A Nanobody Against a VapC Family Toxin

A single tyrosine stands out in the part of the target considered here. It sits on a helix beside a threonine, a valine and an alanine, and together they offer a largely apolar surface with one aromatic ring. The target is a type II toxin-antitoxin system VapC family toxin from Sphingomonadaceae, and the sequence shown may be one domain of it. VapC toxins are generally ribonucleases. The binder is a nanobody, a single antibody domain that makes most of its contacts through three loops, CDR1 to CDR3. Residues are numbered sequentially along each chain as shown.

Target sequence: MILVDTNVWSELARPEPAKAVLDWEAAQSPWLWLSTVVLAEWRAGAALMPQGDAREVLTRIIETVALAYQDRLLPFDEPCSRFYGLVLAEARAAGKPIQTADAMIAATARAHGMKVATRNANDFAGAGVELIDPWNP
Starting nanobody: QVQLQESGGGLVQAGGSLRLSCAASGITIINAELAWYRQTPGKQRERIAIIMFFGSTWYVDSVKGRFTISRDDAKNTMYLQMNSLIPEDTAVYYCNLRKSRPGKADEFWGRGTQVTVSS

Modelled complex:
Amino acid sequence: MILVDTNVWSELARPEPAKAVLDWEAAQSPWLWLSTVVLAEWRAGAALMPQGDAREVLTRIIETVALAYQDRLLPFDEPCSRFYGLVLAEARAAGKPIQTADAMIAATARAHGMKVATRNANDFAGAGVELIDPWNP
Amino acid sequence: QVQLQESGGGLVQAGGSLRLSCAASGITIINAELAWYRQTPGKQRERIAIIMFFGSTWYVDSVKGRFTISRDDAKNTMYLQMNSLIPEDTAVYYCNLRKSRPGKADEFWGRGTQVTVSS
């Protein structure tokens, strides 16, 4: 069970994704989960682009993924909120500050016993989650 | 019963073009990852192009800029447009469909179609 960070979805959505990430996704696809926090970040990224074809293409990709993953979409709900406090406290105690969105993603993963797939392991340092780097699995 | 049927192969002169088709039956290509592979005698099957269910593509360097993978979900068919063909492109071409759901992955192969590029 793997919760996939925004930067991994963004790589898969590029015109020419890295081969390592494509191979990883193909091998792991039954076990991949989408977070509402990730989806929010991804949608915000598209909404902040200039109007034009690139924005429209990315928006269509995001909504296609959201529909395809509707059975594997995890909300940031009440159980997640309990782990959010723990993530922030543990990360601070470890001297490893964590961004709010990353803490919410880590909390979601902990609430469901999931690993987190991300390009940037340092973003989740001290969050108490097992990490996967799809570029170097 | 799931079946993938390739078509559009054959003999072509170097510099020419071919368009391969892969029609799926017994399964929808919606939400599927689709790929083209090729194989020459005595070598392992090589993945040369991928198209994700959301449209992102990947190509091996040897075909990049010459080959274009595409999908038509309404026709349940994927395509490989092969331009600027060279004799090294001579191979059996296979379509591949991968489809996943929570806890399960399915993979299907076509029977292959021969492409021969003459000098």

The tyrosine is Y69, and its helical neighbors are T64, V65 and A68. In the starting model, binder F53 in CDR2 lay against all four, while F54 reached L12, I61, T64 and V65. Binder W58 covered target K19 and L22. In CDR3, S100, G103 and A105 met the target around P30, and P102 met R72. Framework R47 formed a salt bridge with target D23. Everything below, structures and outcomes alike, was computed from a model's own judgment of the interface; nothing was measured. Each mutant is compared with the parent, meaning the best design so far.

1. The first mutant carried I50F in CDR2 and G103Y in CDR3. Relative to the parent, it was predicted to bind much worse. I50 had only grazed target L22, whereas the backbone of G103 hydrogen-bonded with the backbone of P30. With both replacements the model no longer placed the binder with confidence. A likely factor is bulk, since tyrosine puts a large ring where glycine had no side chain, but the two changes were not separated. The starting design remained the parent.

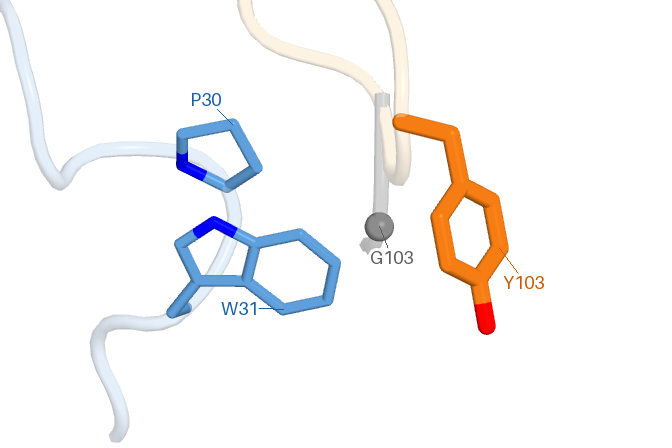
Close-up of G103Y laid onto the earlier design's pose, with the old side chain gray, the new one orange and target residues P30 and W31 blue. Only one of the repeated predictions is pictured each time, with dashes for its possible hydrogen bonds; some don't hold up in repeat predictions, and the text doesn't count them.

2. The next mutant combined F53I and T57I, both in CDR2. Computationally, it bound far less favorably than the parent. F53 had packed against T64, V65, A68 and Y69, and the backbone of T57 had paired with that of P15. Neither contact could be read reliably in the mutant. Isoleucine is apolar but lacks an aromatic ring, which may have cost contact with the helix; the share due to T57I is unknown. The parent was unchanged.

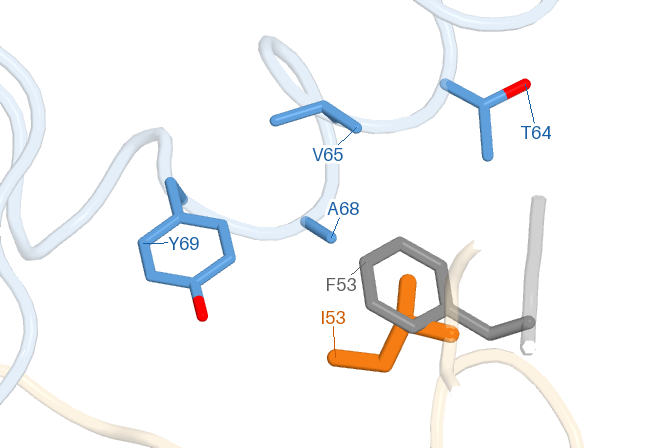
Close-up of F53I, with target residues T64, V65, A68 and Y69.

3. A single replacement, D106S, came next, near the end of CDR3. This variant was predicted to keep its affinity, ranking about level with the parent. D106 had no lasting contact with the target, and neither did S106. Exchanging a charged side chain for a small polar one therefore probably mattered little because the position faced no target residue closely. The replacement was not carried forward.

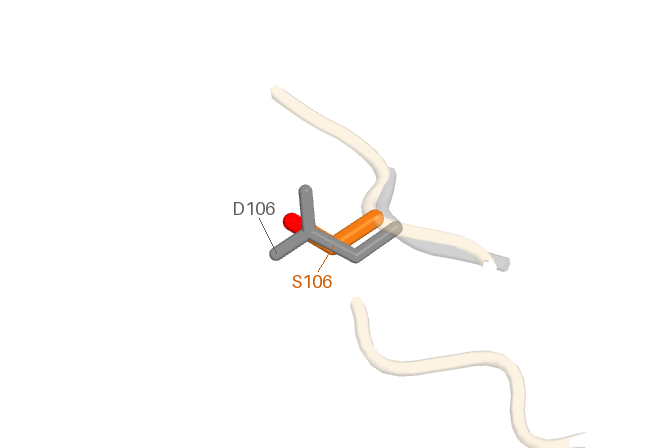
Close-up of D106S, where no target residue lies close enough to be drawn.

4. Two CDR3 replacements were then made together, R98V and K104Q. On the matter of this pair, predicted binding suffered badly. The side chain of R98 had hydrogen-bonded to the backbone of target A26, while K104 had only brushed P30. The mutant gave no trustworthy arrangement. Valine cannot form a side-chain hydrogen bond, so losing that link may have contributed, though K104Q was changed at the same time. The parent stayed as it was.

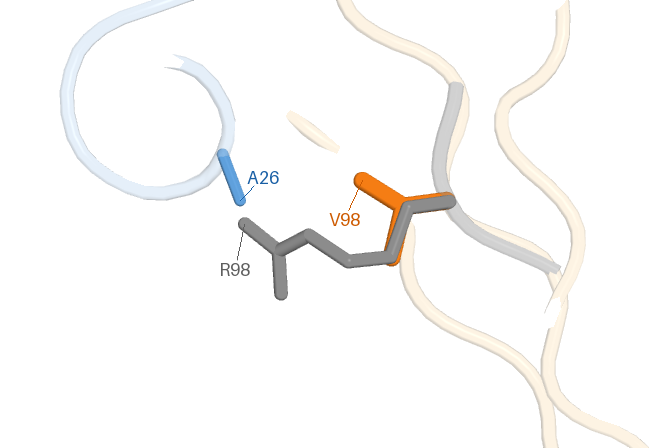
Close-up of R98V laid onto the earlier design's pose, with target residue A26.

5. S56W, in CDR2, was tried alone. It made predicted binding much weaker. The small S56 side chain had hydrogen-bonded to the backbone of target L12, A13 and R14. With tryptophan there, the model lost confidence in how the two proteins met. The indole is far larger than serine's side chain and probably did not fit in so close a contact. The starting design was still the parent.

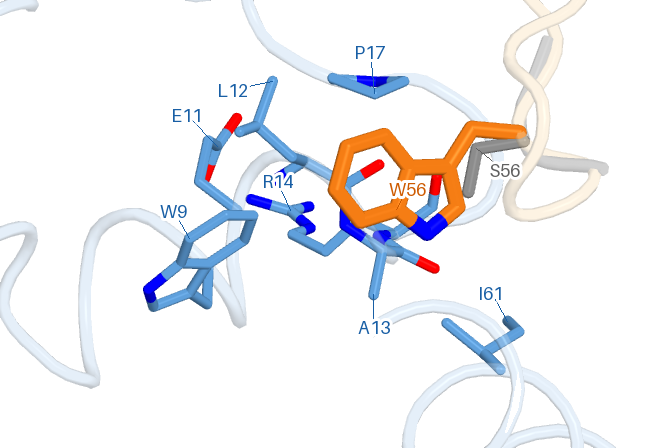
Close-up of S56W laid onto the earlier design's pose, with target residues W9, E11, L12, A13, R14, P17 and I61.

6. The following mutant paired E33N in CDR1 with K104E in CDR3. Its predicted affinity was annotated as a large improvement over the parent. E33 had sat near target E25, two negative charges together; N33 stayed nearby, lightly touching E25, but carried no charge. Position 104 still only grazed P30, and P102 gained a contact with D71. Relief of repulsion at E25 is a plausible reason, but K104E was never tested apart from it. Both replacements were carried forward in the new parent.

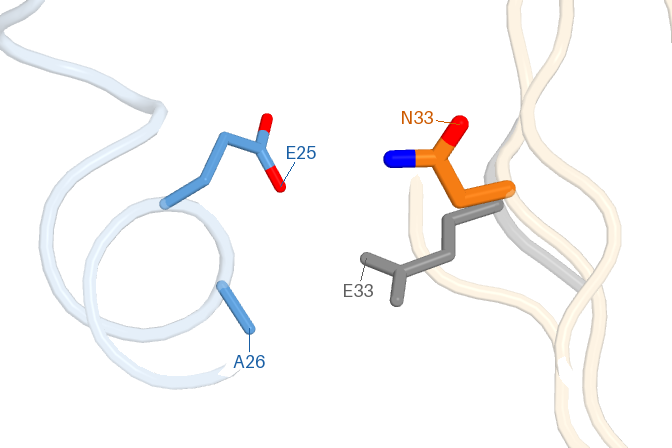
Close-up of E33N, with target residues E25 and A26.

7. F53A in CDR2 and R101Q in CDR3 were introduced together. Relative to the parent, this mutant was expected to bind much worse. F53 had been packed against T64, V65 and A68, and R101 had made slight contact with P30 and R72. No dependable interface emerged from the mutant. Alanine is much smaller than phenylalanine and probably left the helical surface poorly covered, although R101Q may also have played a part. The parent from trial 6 was kept.

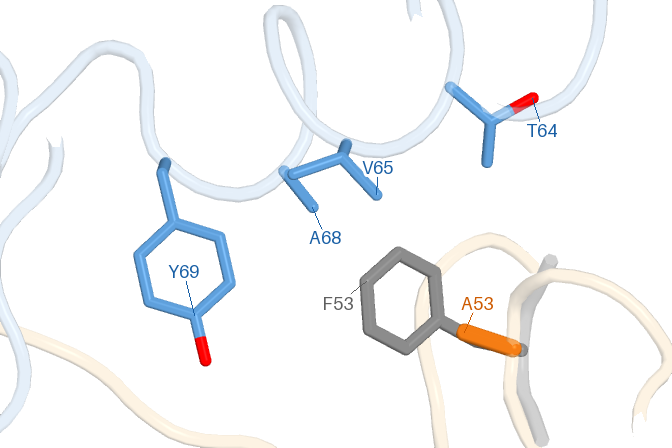
Close-up of F53A, with target residues T64, V65, A68 and Y69.

8. Position 56 was revisited with S56T alone. Computationally, the mutant bound more favorably than the parent, a plain gain. S56 had hydrogen-bonded to the backbone of L12, A13 and R14; T56 kept only the bond to L12 but also packed against P17. Threonine retains serine's hydroxyl and adds a methyl group, and that small apolar addition probably suited the proline. S56T joined E33N and K104E in the new parent.

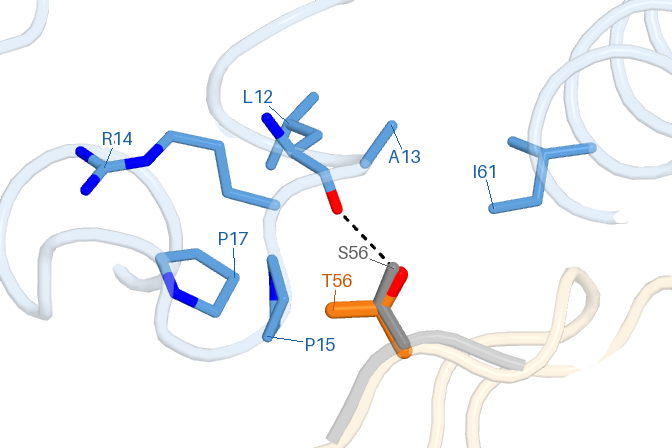
Close-up of S56T, with target residues L12, A13, R14, P15, P17 and I61.

9. The next mutant carried N31I in CDR1 and E104M in CDR3. This variant was predicted to lose affinity, by a clear but not extreme margin. N31 had packed against A68, and I31 did the same; E104 had lightly touched P30, as did M104. Both replacements exchanged a polar or charged side chain for an apolar one, yet the listed contacts did not change and do not explain the decline. The parent was retained.

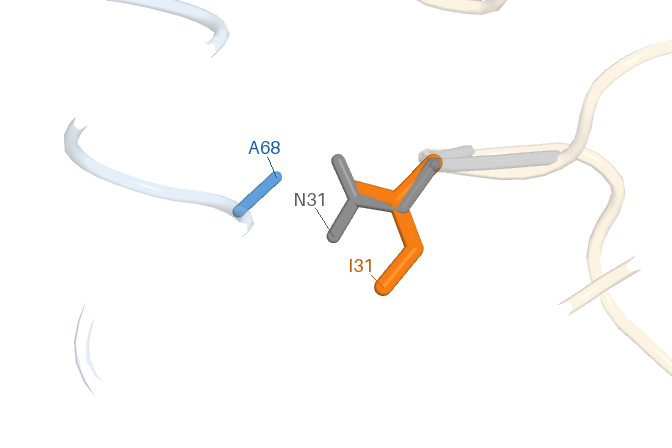
Close-up of N31I, with target residue A68.

10. F53N in CDR2 was combined with S100W in CDR3. On the matter of these two, predicted binding suffered severely. F53 had covered T64, V65, A68 and Y69, and S100 had packed against S29. The model could not settle on a convincing arrangement for the mutant. Asparagine is polar and smaller than phenylalanine, a probable mismatch for the apolar helix, but the bulk of W100 could equally have interfered. Neither replacement was kept.

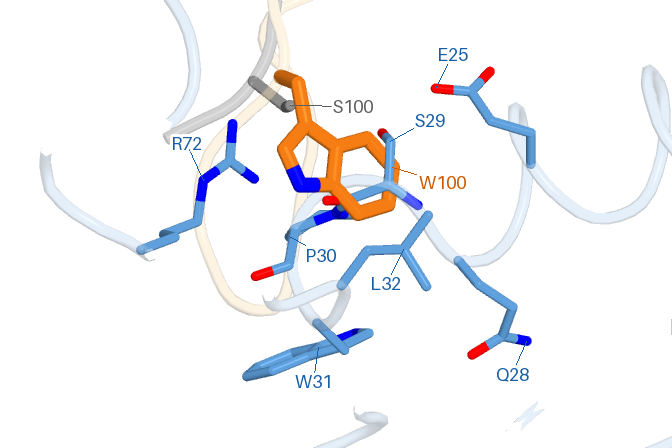
Close-up of S100W laid onto the earlier design's pose, with target residues E25, Q28, S29, P30, W31, L32 and R72.

11. W58F in CDR2 was tested by itself. It made predicted binding weaker, a plain decline from the parent. W58 had packed against K19 and L22, and F58 still touched both. The replacement was aromatic too, so the difference may lie in size: phenylalanine offers less surface than tryptophan to the same two residues. W58 stayed in the parent.

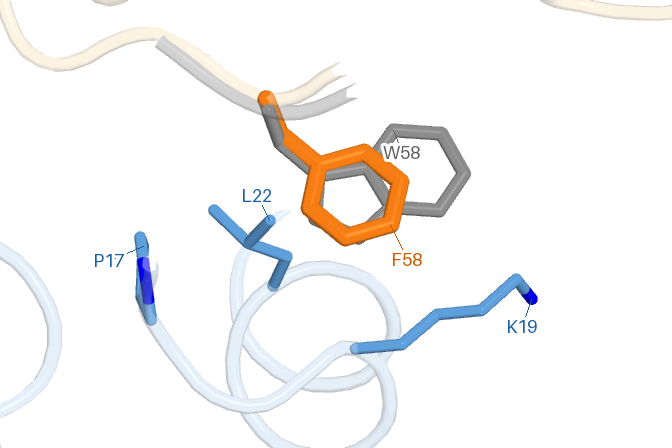
Close-up of W58F, with target residues P17, K19 and L22.

12. F53D in CDR2 was joined by A105G in CDR3. The predicted affinity was annotated as a large decline from the parent. F53 had rested on T64, V65, A68 and Y69, and A105 on P30; in the mutant, neither region was confidently placed. Aspartate would bring a negative charge to a mostly apolar surface, a likely source of trouble, while glycine would remove the small side chain facing P30. Their effects cannot be divided. The parent did not change.

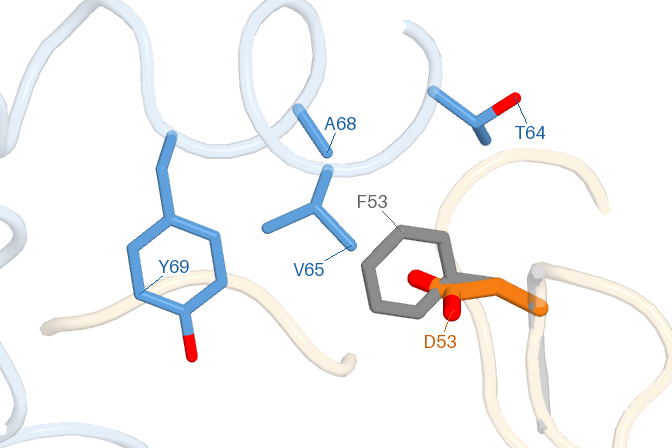
Close-up of F53D laid onto the earlier design's pose, with target residues T64, V65, A68 and Y69.

13. Next came F54Q in CDR2 with P102K in CDR3. Relative to the parent, the pair was predicted to bind much worse. F54 had packed against L12, I61, T64 and V65, and P102 against D71 and R72. The contacts of the mutant could not be assigned with any assurance. Glutamine is polar and lacks a ring, so it probably served the apolar pocket around I61 poorly; P102K was not tested alone. Both original residues remained.

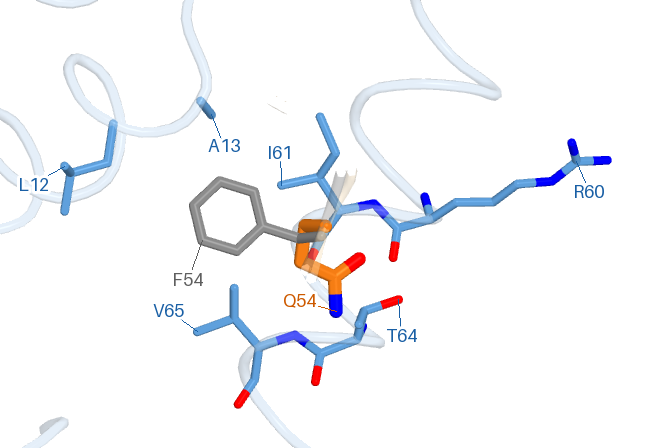
Close-up of F54Q laid onto the earlier design's pose, with target residues L12, A13, R60, I61, T64 and V65.

14. Two CDR2 positions were altered together, T56A and W58V. Computationally, the mutant bound far less favorably than the parent. A56 still packed against P17 but lost the hydrogen bond to the backbone of L12. V58 kept L22, gave up K19 and touched P17, while binder M52 gained contact with L22. Alanine has no hydroxyl and valine no ring, so both losses may have counted. T56 and W58 were retained.

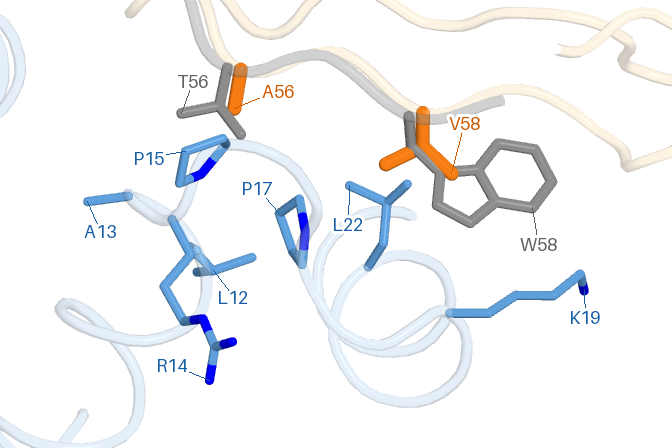
Close-up of T56A and W58V, with target residues L12, A13, R14, P15, P17, K19 and L22.

15. W58E was then tried alone. This variant was predicted to lose much of its affinity. W58 had packed against K19 and L22; E58 kept only L22. M52 gained contact with L22, and R98 hydrogen-bonded to the backbone of A26, but these gains did not offset the change. Glutamate is opposite in charge to K19, yet it lacks the broad aromatic surface of tryptophan, and that loss probably dominated. The parent kept W58.

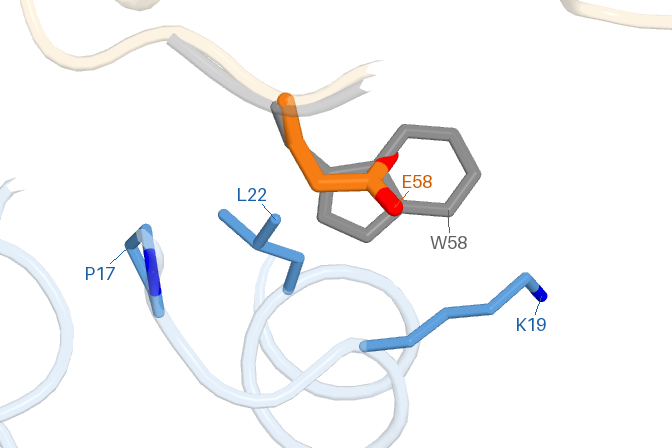
Close-up of W58E, with target residues P17, K19 and L22.

16. F53L in CDR2 was paired with P102E in CDR3. On the matter of this combination, predicted binding suffered greatly. F53 had packed against T64, V65, A68 and Y69, and P102 against D71 and R72. Once more, the mutant's interface was too uncertain to interpret. Leucine is apolar but not aromatic, so the missing ring may have mattered; glutamate would also place a negative charge near D71. The parent was left intact.

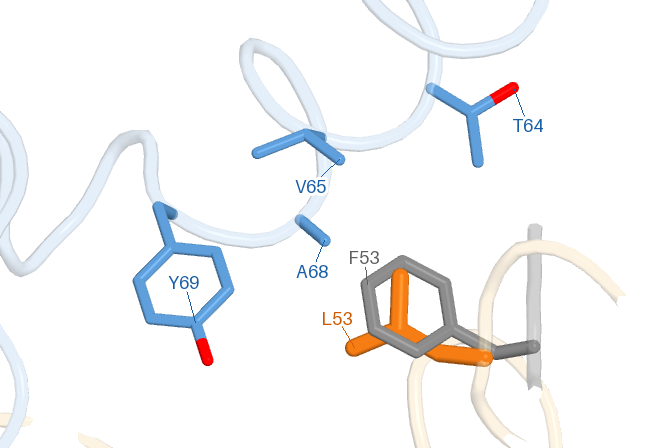
Close-up of F53L, with target residues T64, V65, A68 and Y69.

17. The next mutant combined I50F in CDR2 with S100D in CDR3. Together they made predicted binding much weaker. I50 had only skimmed L22, and S100 had packed against S29. The model offered no reliable placement of the mutant. Phenylalanine added bulk and aspartate added charge, and either could have disturbed the fit; the contacts do not say which. Neither was adopted.

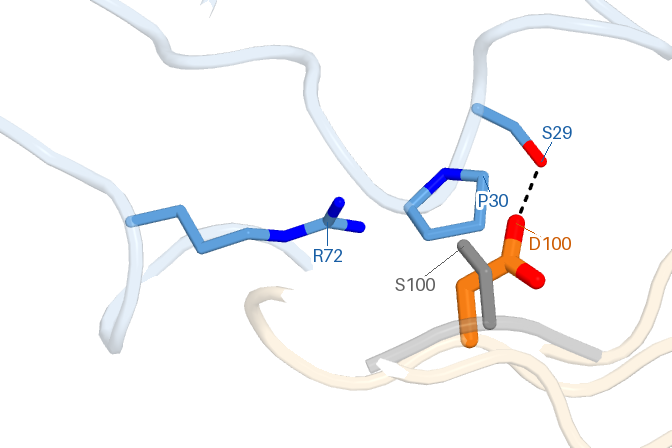
Close-up of S100D, with target residues S29, P30 and R72.

The overall best was therefore the parent from trial 8, the starting nanobody with E33N, S56T and K104E. It was predicted to bind far better than the starting design, with a confidently modeled interface.

Final nanobody: QVQLQESGGGLVQAGGSLRLSCAASGITIINANLAWYRQTPGKQRERIAIIMFFGTTWYVDSVKGRFTISRDDAKNTMYLQMNSLIPEDTAVYYCNLRKSRPGEADEFWGRGTQVTVSS

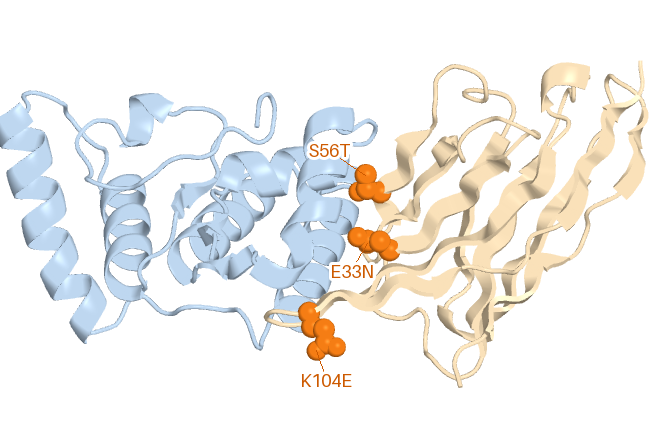
The whole final complex, with the target pale blue, the binder pale orange and the side chains that differ from the start shown as orange spheres.

What this target wants from a binder, so far as the predictions show, begins at the helix bearing T64, V65, A68 and Y69. They favor phenylalanine at binder position 53. Isoleucine, leucine, alanine, asparagine and aspartate all accompanied large declines, though each came with a second replacement. F54 probably serves the neighboring apolar surface in a similar way, on the evidence of one paired trial.

The evidence is cleaner at position 58, where the predictions favor tryptophan over K19 and L22. Alone, phenylalanine cost something and glutamate cost much more. Position 56 wants a small side chain with a hydroxyl: threonine improved on serine, while tryptophan was far too large. Alanine also fared poorly there, but only alongside W58V.

Near target E25, the predictions favor avoiding a negative charge at position 33, with the caution that E33N arrived together with K104E. In CDR3, it seems prudent to keep S100, G103 and A105 small around S29 and P30, and to keep P102 beside D71 and R72, although none of these was tested alone. R98 is less certain: its bond to A26 was absent from the final listed contacts and present in the much weaker W58E mutant. R47, with its salt bridge to D23, was never varied and is reasonably left alone. D106, which touched nothing, appears free to change.